# A nanobody against a Bacteroidota response regulator

An arginine stands out from one helix of this site, offering a binder both a positive charge to pair with and a long stem to lie against. It belongs to a putative two-component response regulator from Bacteroidota, possibly a single domain of the full protein. Nothing was measured: every structure and every effect on binding described here was computed.

Target sequence: MFKILLVDDDEDDRLLFMDAIQEIDTSITCDETVNGLEALAYLRTASKLPDVIFLDLNMPRMNGYEFLTALQQHDDLSGIPIVIITTSRIRSEQERTKQLGARHFFAKPDDYNRLKRDLQQILQDFR

Starting nanobody: DVQLVESGGGLVQPGGSLRLSCAASESISGFRYVAWYRQGPGEQRELVAVIFRDDSTFYADSVKGRFTISRDNAKNMVYLLMSNLRPEDTAVYYCNRDADSPWGQGTQVTVSS

Residues are numbered sequentially along each chain, without an antibody numbering scheme. The target's helix presented that arginine, Arg44, along with Leu37, Glu38, Leu40 and Ala41. Beside it lay a loop carrying Arg61 and Met62, and a second helix leading through Ala70 toward His74.

The nanobody met Glu38 with CDR1 and Arg44 with CDR2, while CDR3 reached both Glu38 and Arg61. Its framework covered Arg61 and Met62. Each trial changed the parent, meaning the best design up to that point.

## Trial 1: F52L/D98E

F52L/D98E appeared detrimental to predicted binding. In CDR2, Phe52 had rested on the target's Leu40, Ala41 and Arg44, and the smaller leucine no longer reached Ala41. Glu98 in CDR3 kept the backbone hydrogen bond to the target's Arg61. New hydrogen bonds formed elsewhere, but the binder's Tyr33 lost Ala41 and its Ala99 lost Glu38. Poorer coverage of the helix may explain the result, though neither change was isolated.

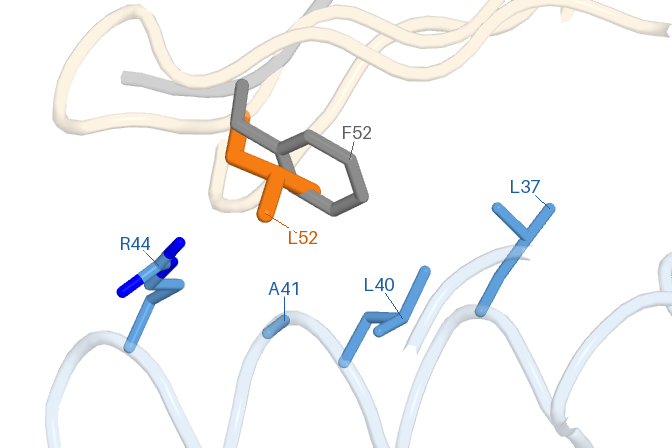
F52L beside Leu37, Leu40, Ala41 and Arg44, with the old side chain gray, the new one orange and target residues blue. The close-ups each come from a single predicted structure, whose polar contacts are dashed; a bond that most other predictions lack is treated as absent in the text.

## Trial 2: F52W/D54Q

The F52W/D54Q variant was predicted to bind far worse. It could not be placed reliably on the target, so its contacts are unknown. Tryptophan added bulk where Phe52 had met the helix, and glutamine removed the charge behind Asp54's salt bridge to the target's Arg44. Either could have been responsible.

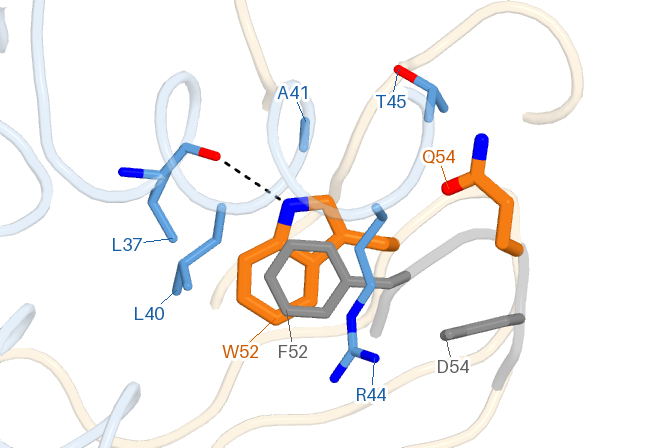
F52W/D54Q with the target's Leu40, Ala41 and Arg44.

## Trial 3: Y33K/F58Y

Computed against the parent, Y33K/F58Y was strongly negative for binding and gave no trustworthy pose. Tyr33 in CDR1 had covered the target's Leu37, Glu38 and Ala41 and hydrogen-bonded to Glu38. Lysine could in principle pair with that glutamate, but lacks a broad face for packing. F58Y added a hydroxyl to a CDR2 ring resting on the target's nonpolar Met62 and Ala70. The two effects could not be separated.

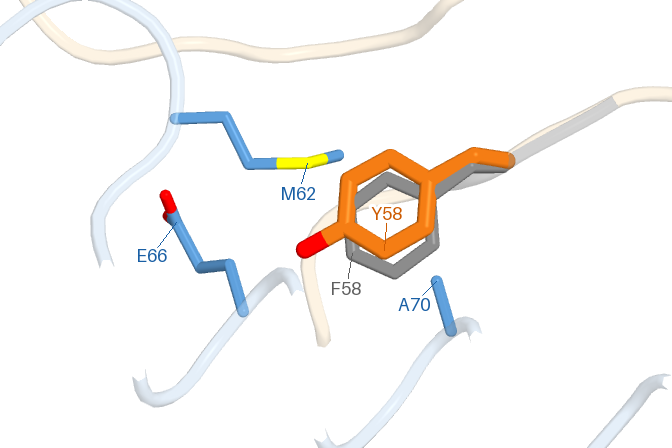
F58Y laid onto the parent's pose, near the target's Met62, Glu66 and Ala70.

## Trial 4: F52Y/D54Y

F52Y/D54Y appeared highly detrimental in the prediction, and no dependable complex emerged. Phe52 gained a hydroxyl near the target's Leu40 and Ala41, while a large neutral ring replaced Asp54. As in trial 2, the salt-bridge partner of the target's Arg44 was gone, a plausible but unproven common cause.

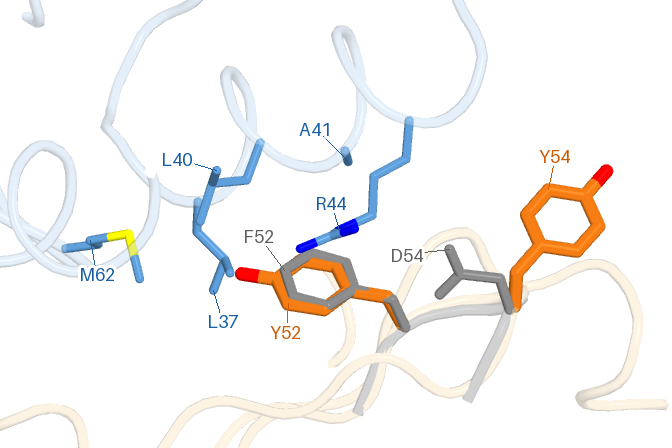
F52Y/D54Y laid onto the parent's pose, near the target's Leu40, Ala41 and Arg44.

## Trial 5: S56A/F58R

The S56A/F58R variant was expected to bind much more weakly, with its position on the target unresolved. Alanine removed the hydroxyl through which Ser56 in CDR2 had hydrogen-bonded to the target's Arg44. Arginine put a charge where Phe58 had lain on the target's Met62 and Ala70. Burying a charge is usually costly, although this pair did not establish which change mattered.

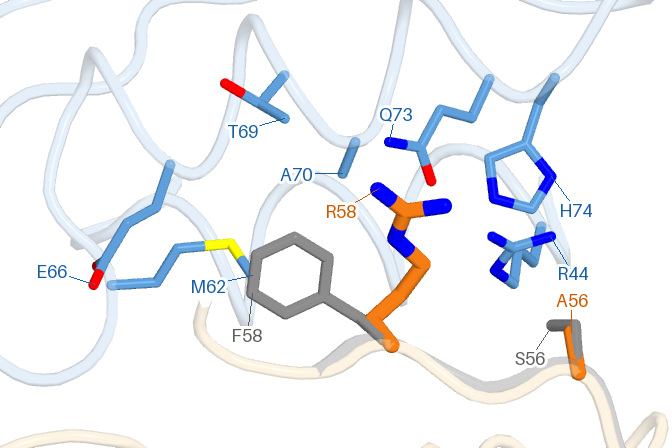
S56A/F58R laid onto the parent's pose, with the target's Arg44, Met62, Ala70 and His74.

## Trial 6: Y33I/S101A

Relative to the parent, the computed outcome of Y33I/S101A was sharply negative, with no credible binding arrangement. Isoleucine offered neither Tyr33's flat ring nor its hydroxyl for the target's Glu38. Ser101 in CDR3 had only grazed the target's Arg61, which makes position 33 the likelier cause, by inference alone.

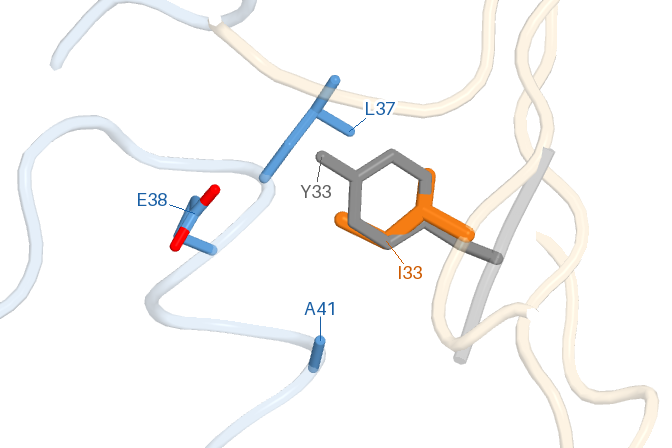
Y33I beside the target's Leu37, Glu38 and Ala41.

## Trial 7: R32P/A99E

R32P/A99E appeared unfavorable for modelled binding. Arg32 in CDR1 had formed a salt bridge with the target's Glu38 and rested on Ala41, whereas proline merely brushed Ala41. Glu99 in CDR3 found the target's Val34 and Asn35 but gave up Ala99's packing and backbone hydrogen bond to Glu38. Both changes thus took partners from the same glutamate, and the new contacts evidently did not compensate.

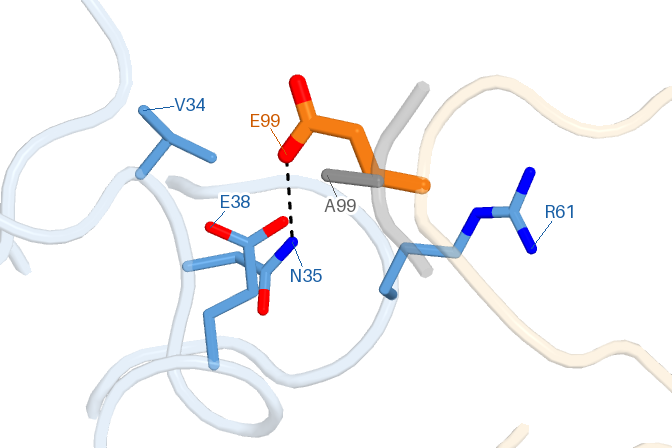
A99E among the target's Val34, Asn35, Glu38 and Arg61.

## Trial 8: Y33F

The Y33F variant was predicted to bind less well. Phenylalanine still covered the target's Leu37, Glu38 and Ala41, but without a hydroxyl it could not hydrogen-bond to Glu38. The bond from the binder's Ser56 to the target's Arg44 also disappeared. Since the ring's packing survived, this single change suggested that the hydroxyl made a contribution of its own.

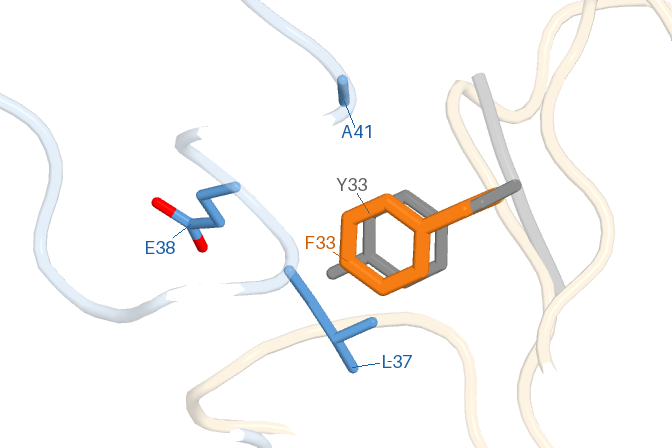
Y33F against the target's Leu37, Glu38 and Ala41.

## Trial 9: Y33F/S56T

Computed against the parent, Y33F/S56T came out negative for binding. Phe33 again kept its packing and lacked the bond to the target's Glu38. Thr56 touched the target's His74 but did not make serine's hydrogen bond to Arg44. Threonine's extra methyl group was apparently too little to offset the cost of Y33F.

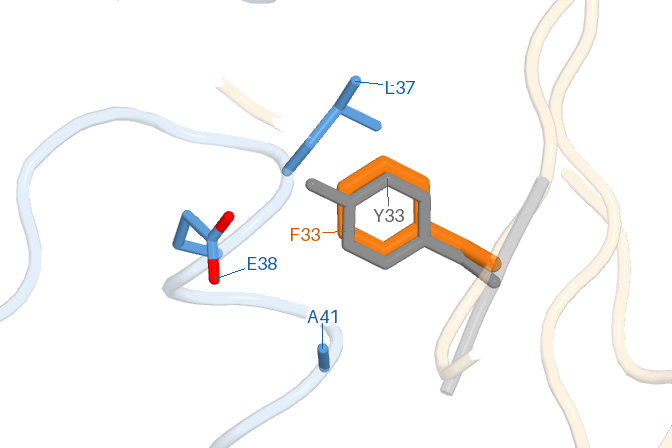
Y33F in this double variant, with the target's Leu37, Glu38 and Ala41.

## Trial 10: N96Q

N96Q appeared severely detrimental to computed binding. Asn96, at the base of CDR3, had hardly touched the target's Arg61. The longer glutamine hydrogen-bonded to it, while the backbone bond from the binder's Asp98 to that arginine was lost. Such an exchange does not readily explain so large a drop, but it showed that a new hydrogen bond can come at the expense of an existing one.

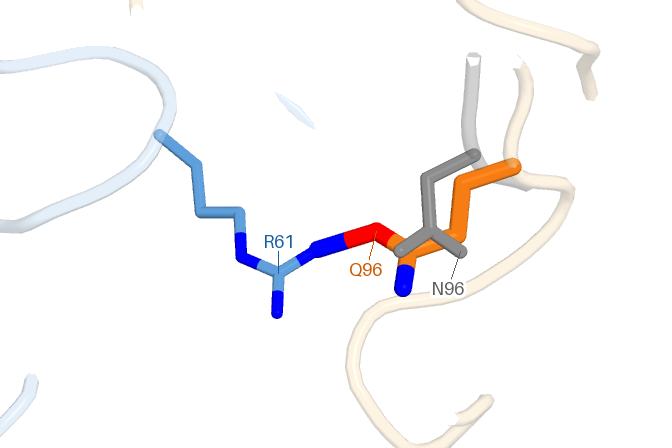
N96Q next to the target's Arg61.

## Trial 11: F58M

The F58M variant probably bound worse, according to the prediction. Methionine kept contact with the target's Met62 and reached Leu40, but left Ala70. Both side chains are hydrophobic, so the difference may lie in shape: a rigid ring could span Met62 and the second helix better than a flexible chain.

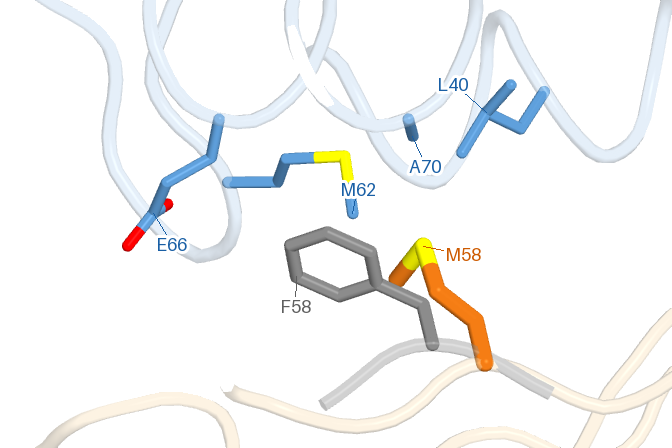
F58M among the target's Leu40, Met62, Glu66 and Ala70.

## Trial 12: A99L

Compared with the parent, A99L had a negative computed effect on binding. Leucine packed on the target's Val34 and retained the backbone bond to Arg61, but lost both the packing and the backbone bond to Glu38. Glutamate had done much the same in trial 7. A larger side chain here, whether charged or nonpolar, seemed to draw the CDR3 backbone away from Glu38.

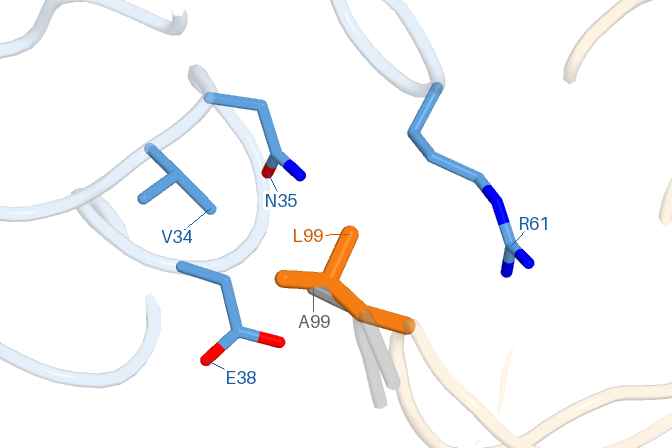
A99L with the target's Val34, Asn35, Glu38 and Arg61.

## Trial 13: Y33F/S56Y

Y33F/S56Y appeared beneficial to predicted binding and became the new parent. Tyr56 replaced serine's hydrogen bond with packing against both Arg44 and His74 of the target. Phe33 again lacked the bond to the target's Glu38, and the binder's Ala99 stopped packing on that residue.

Because Y33F alone had been unfavorable, the gain pointed to S56Y. An aromatic ring can lie against both arginine and histidine, and this one apparently filled a gap that serine and threonine were too short to span.

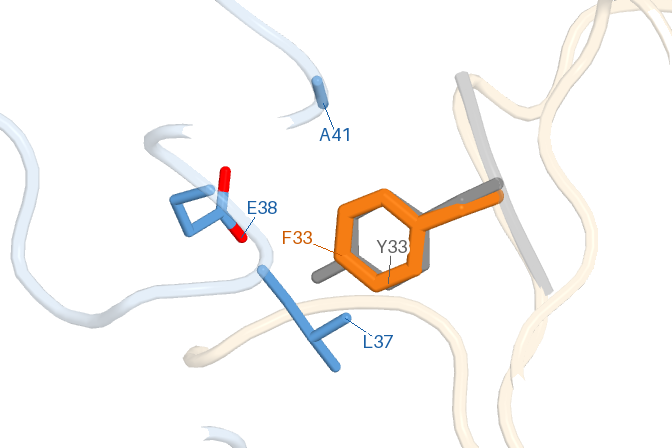
Y33F in the Y33F/S56Y variant, beside the target's Leu37, Glu38 and Ala41.

## Trial 14: F33I/Y56R

The F33I/Y56R variant was predicted to bind far more weakly than the new parent, and its pose was uncertain. Isoleucine removed the ring over the target's Leu37, Glu38 and Ala41. Arginine replaced the ring between the target's Arg44 and His74, bringing like charges together. Both were plausible liabilities, and their shares remained unknown.

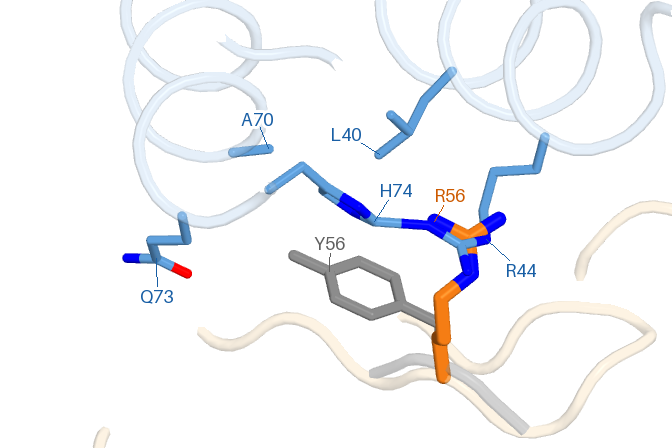
Y56R laid onto the parent's pose, near the target's Arg44, Ala70 and His74.

## Trial 15: D54K

Computed against the parent, D54K was heavily negative for binding, leaving no reliable complex to inspect. Asp54 had formed a salt bridge with the target's Arg44, and lysine would turn that attraction into repulsion. This single change showed that position 54 was sensitive in its own right, consistent with trials 2 and 4, which had also removed the acid.

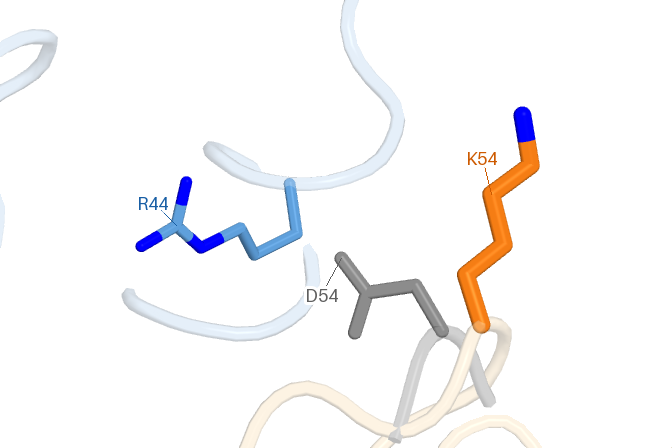
D54K with the target's Arg44.

## Trial 16: F33Y

F33Y appeared favorable for modelled binding and was carried forward, together with Tyr56, as the new parent. The ring kept its place on the target's Leu37, Glu38 and Ala41, and the restored hydroxyl hydrogen-bonded to Glu38. The binder's Ala99 also packed on Glu38 again. Tyrosine had now outperformed phenylalanine with either serine or tyrosine at position 56.

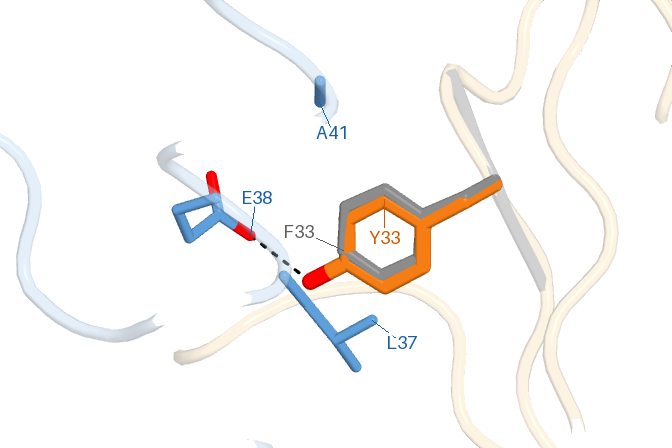
F33Y facing the target's Leu37, Glu38 and Ala41.

## Trial 17: D98L

The D98L variant was expected to bind worse. Leu98 preserved the backbone hydrogen bond to the target's Arg61, and the binder's Asn96 gained a bond to the same residue. However, neighboring Ala99 lost its backbone bond to the target's Glu38, as it had when D98E was present in trial 1. Asp98 may therefore have helped indirectly, by holding CDR3 in shape.

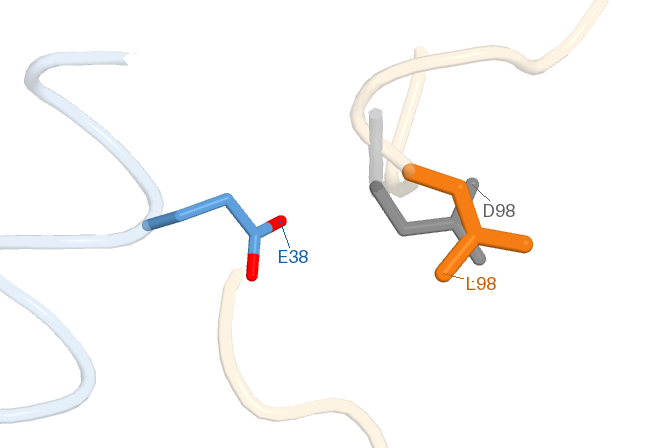
D98L near the target's Glu38.

## Trial 18: Y33L

Against the parent, the computed outcome of Y33L was strongly negative. Leucine touched only the target's Leu37, giving up the packing on Glu38 and Ala41 as well as the hydrogen bond. The binder's Ala99 also lost its backbone bond to Glu38. Set beside the milder cost of phenylalanine, this suggested that position 33 needed the breadth of a ring, beyond simple hydrophobicity.

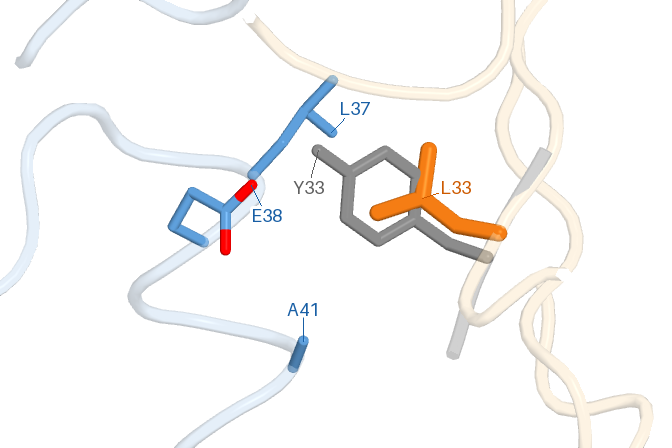
Y33L beside the target's Leu37, Glu38 and Ala41.

## The resulting design

The best design overall came from trial 16 and differed from the start only by S56Y.

Final nanobody: DVQLVESGGGLVQPGGSLRLSCAASESISGFRYVAWYRQGPGEQRELVAVIFRDDYTFYADSVKGRFTISRDNAKNMVYLLMSNLRPEDTAVYYCNRDADSPWGQGTQVTVSS

It was predicted to bind better than the starting nanobody, with moderate confidence in the modelled interface. Tyr56 packed on the target's Arg44 and His74 and hydrogen-bonded to His74 and the backbone of Ala70. Nearby, the binder's Phe58 lay on Met62, Glu66, Thr69 and Ala70.

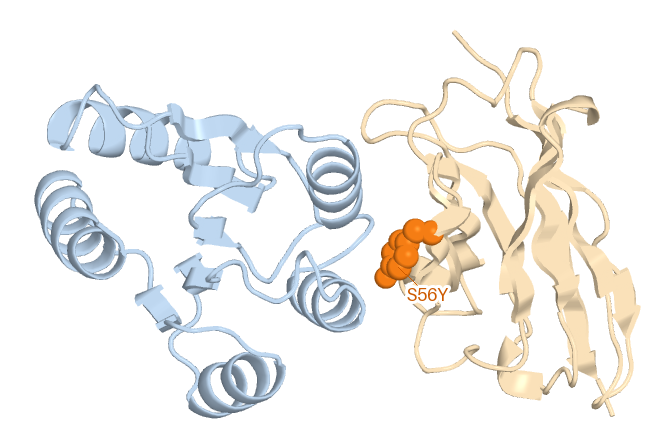
The final complex, with the target pale blue, the binder pale orange and the side chain that differs from the start as orange spheres.

## What this target wants from a binder

The predictions favored holding the target's helix at both of its charged residues. At Glu38, that meant a tyrosine at binder position 33 for packing and hydrogen bonding, alongside the Arg32 salt bridge and a small Ala99 whose backbone could come close. At Arg44, it meant an acid at position 54 and a tyrosine at 56 reaching across to His74.

Phenylalanines at binder positions 52 and 58 covered the nonpolar surface from the target's Leu40 and Ala41 to Met62 and Ala70, although position 52 was never changed alone. Around the target's Arg61, the predictions favored keeping the binder's Asn96 and Asp98, and the framework contacts went untested.

The changes to avoid, on these predictions, were a positive charge facing Arg44, a nonaromatic residue at 33, a flexible chain at 58, and CDR3 substitutions that gained side-chain contacts at the cost of backbone bonds to Glu38 or Arg61.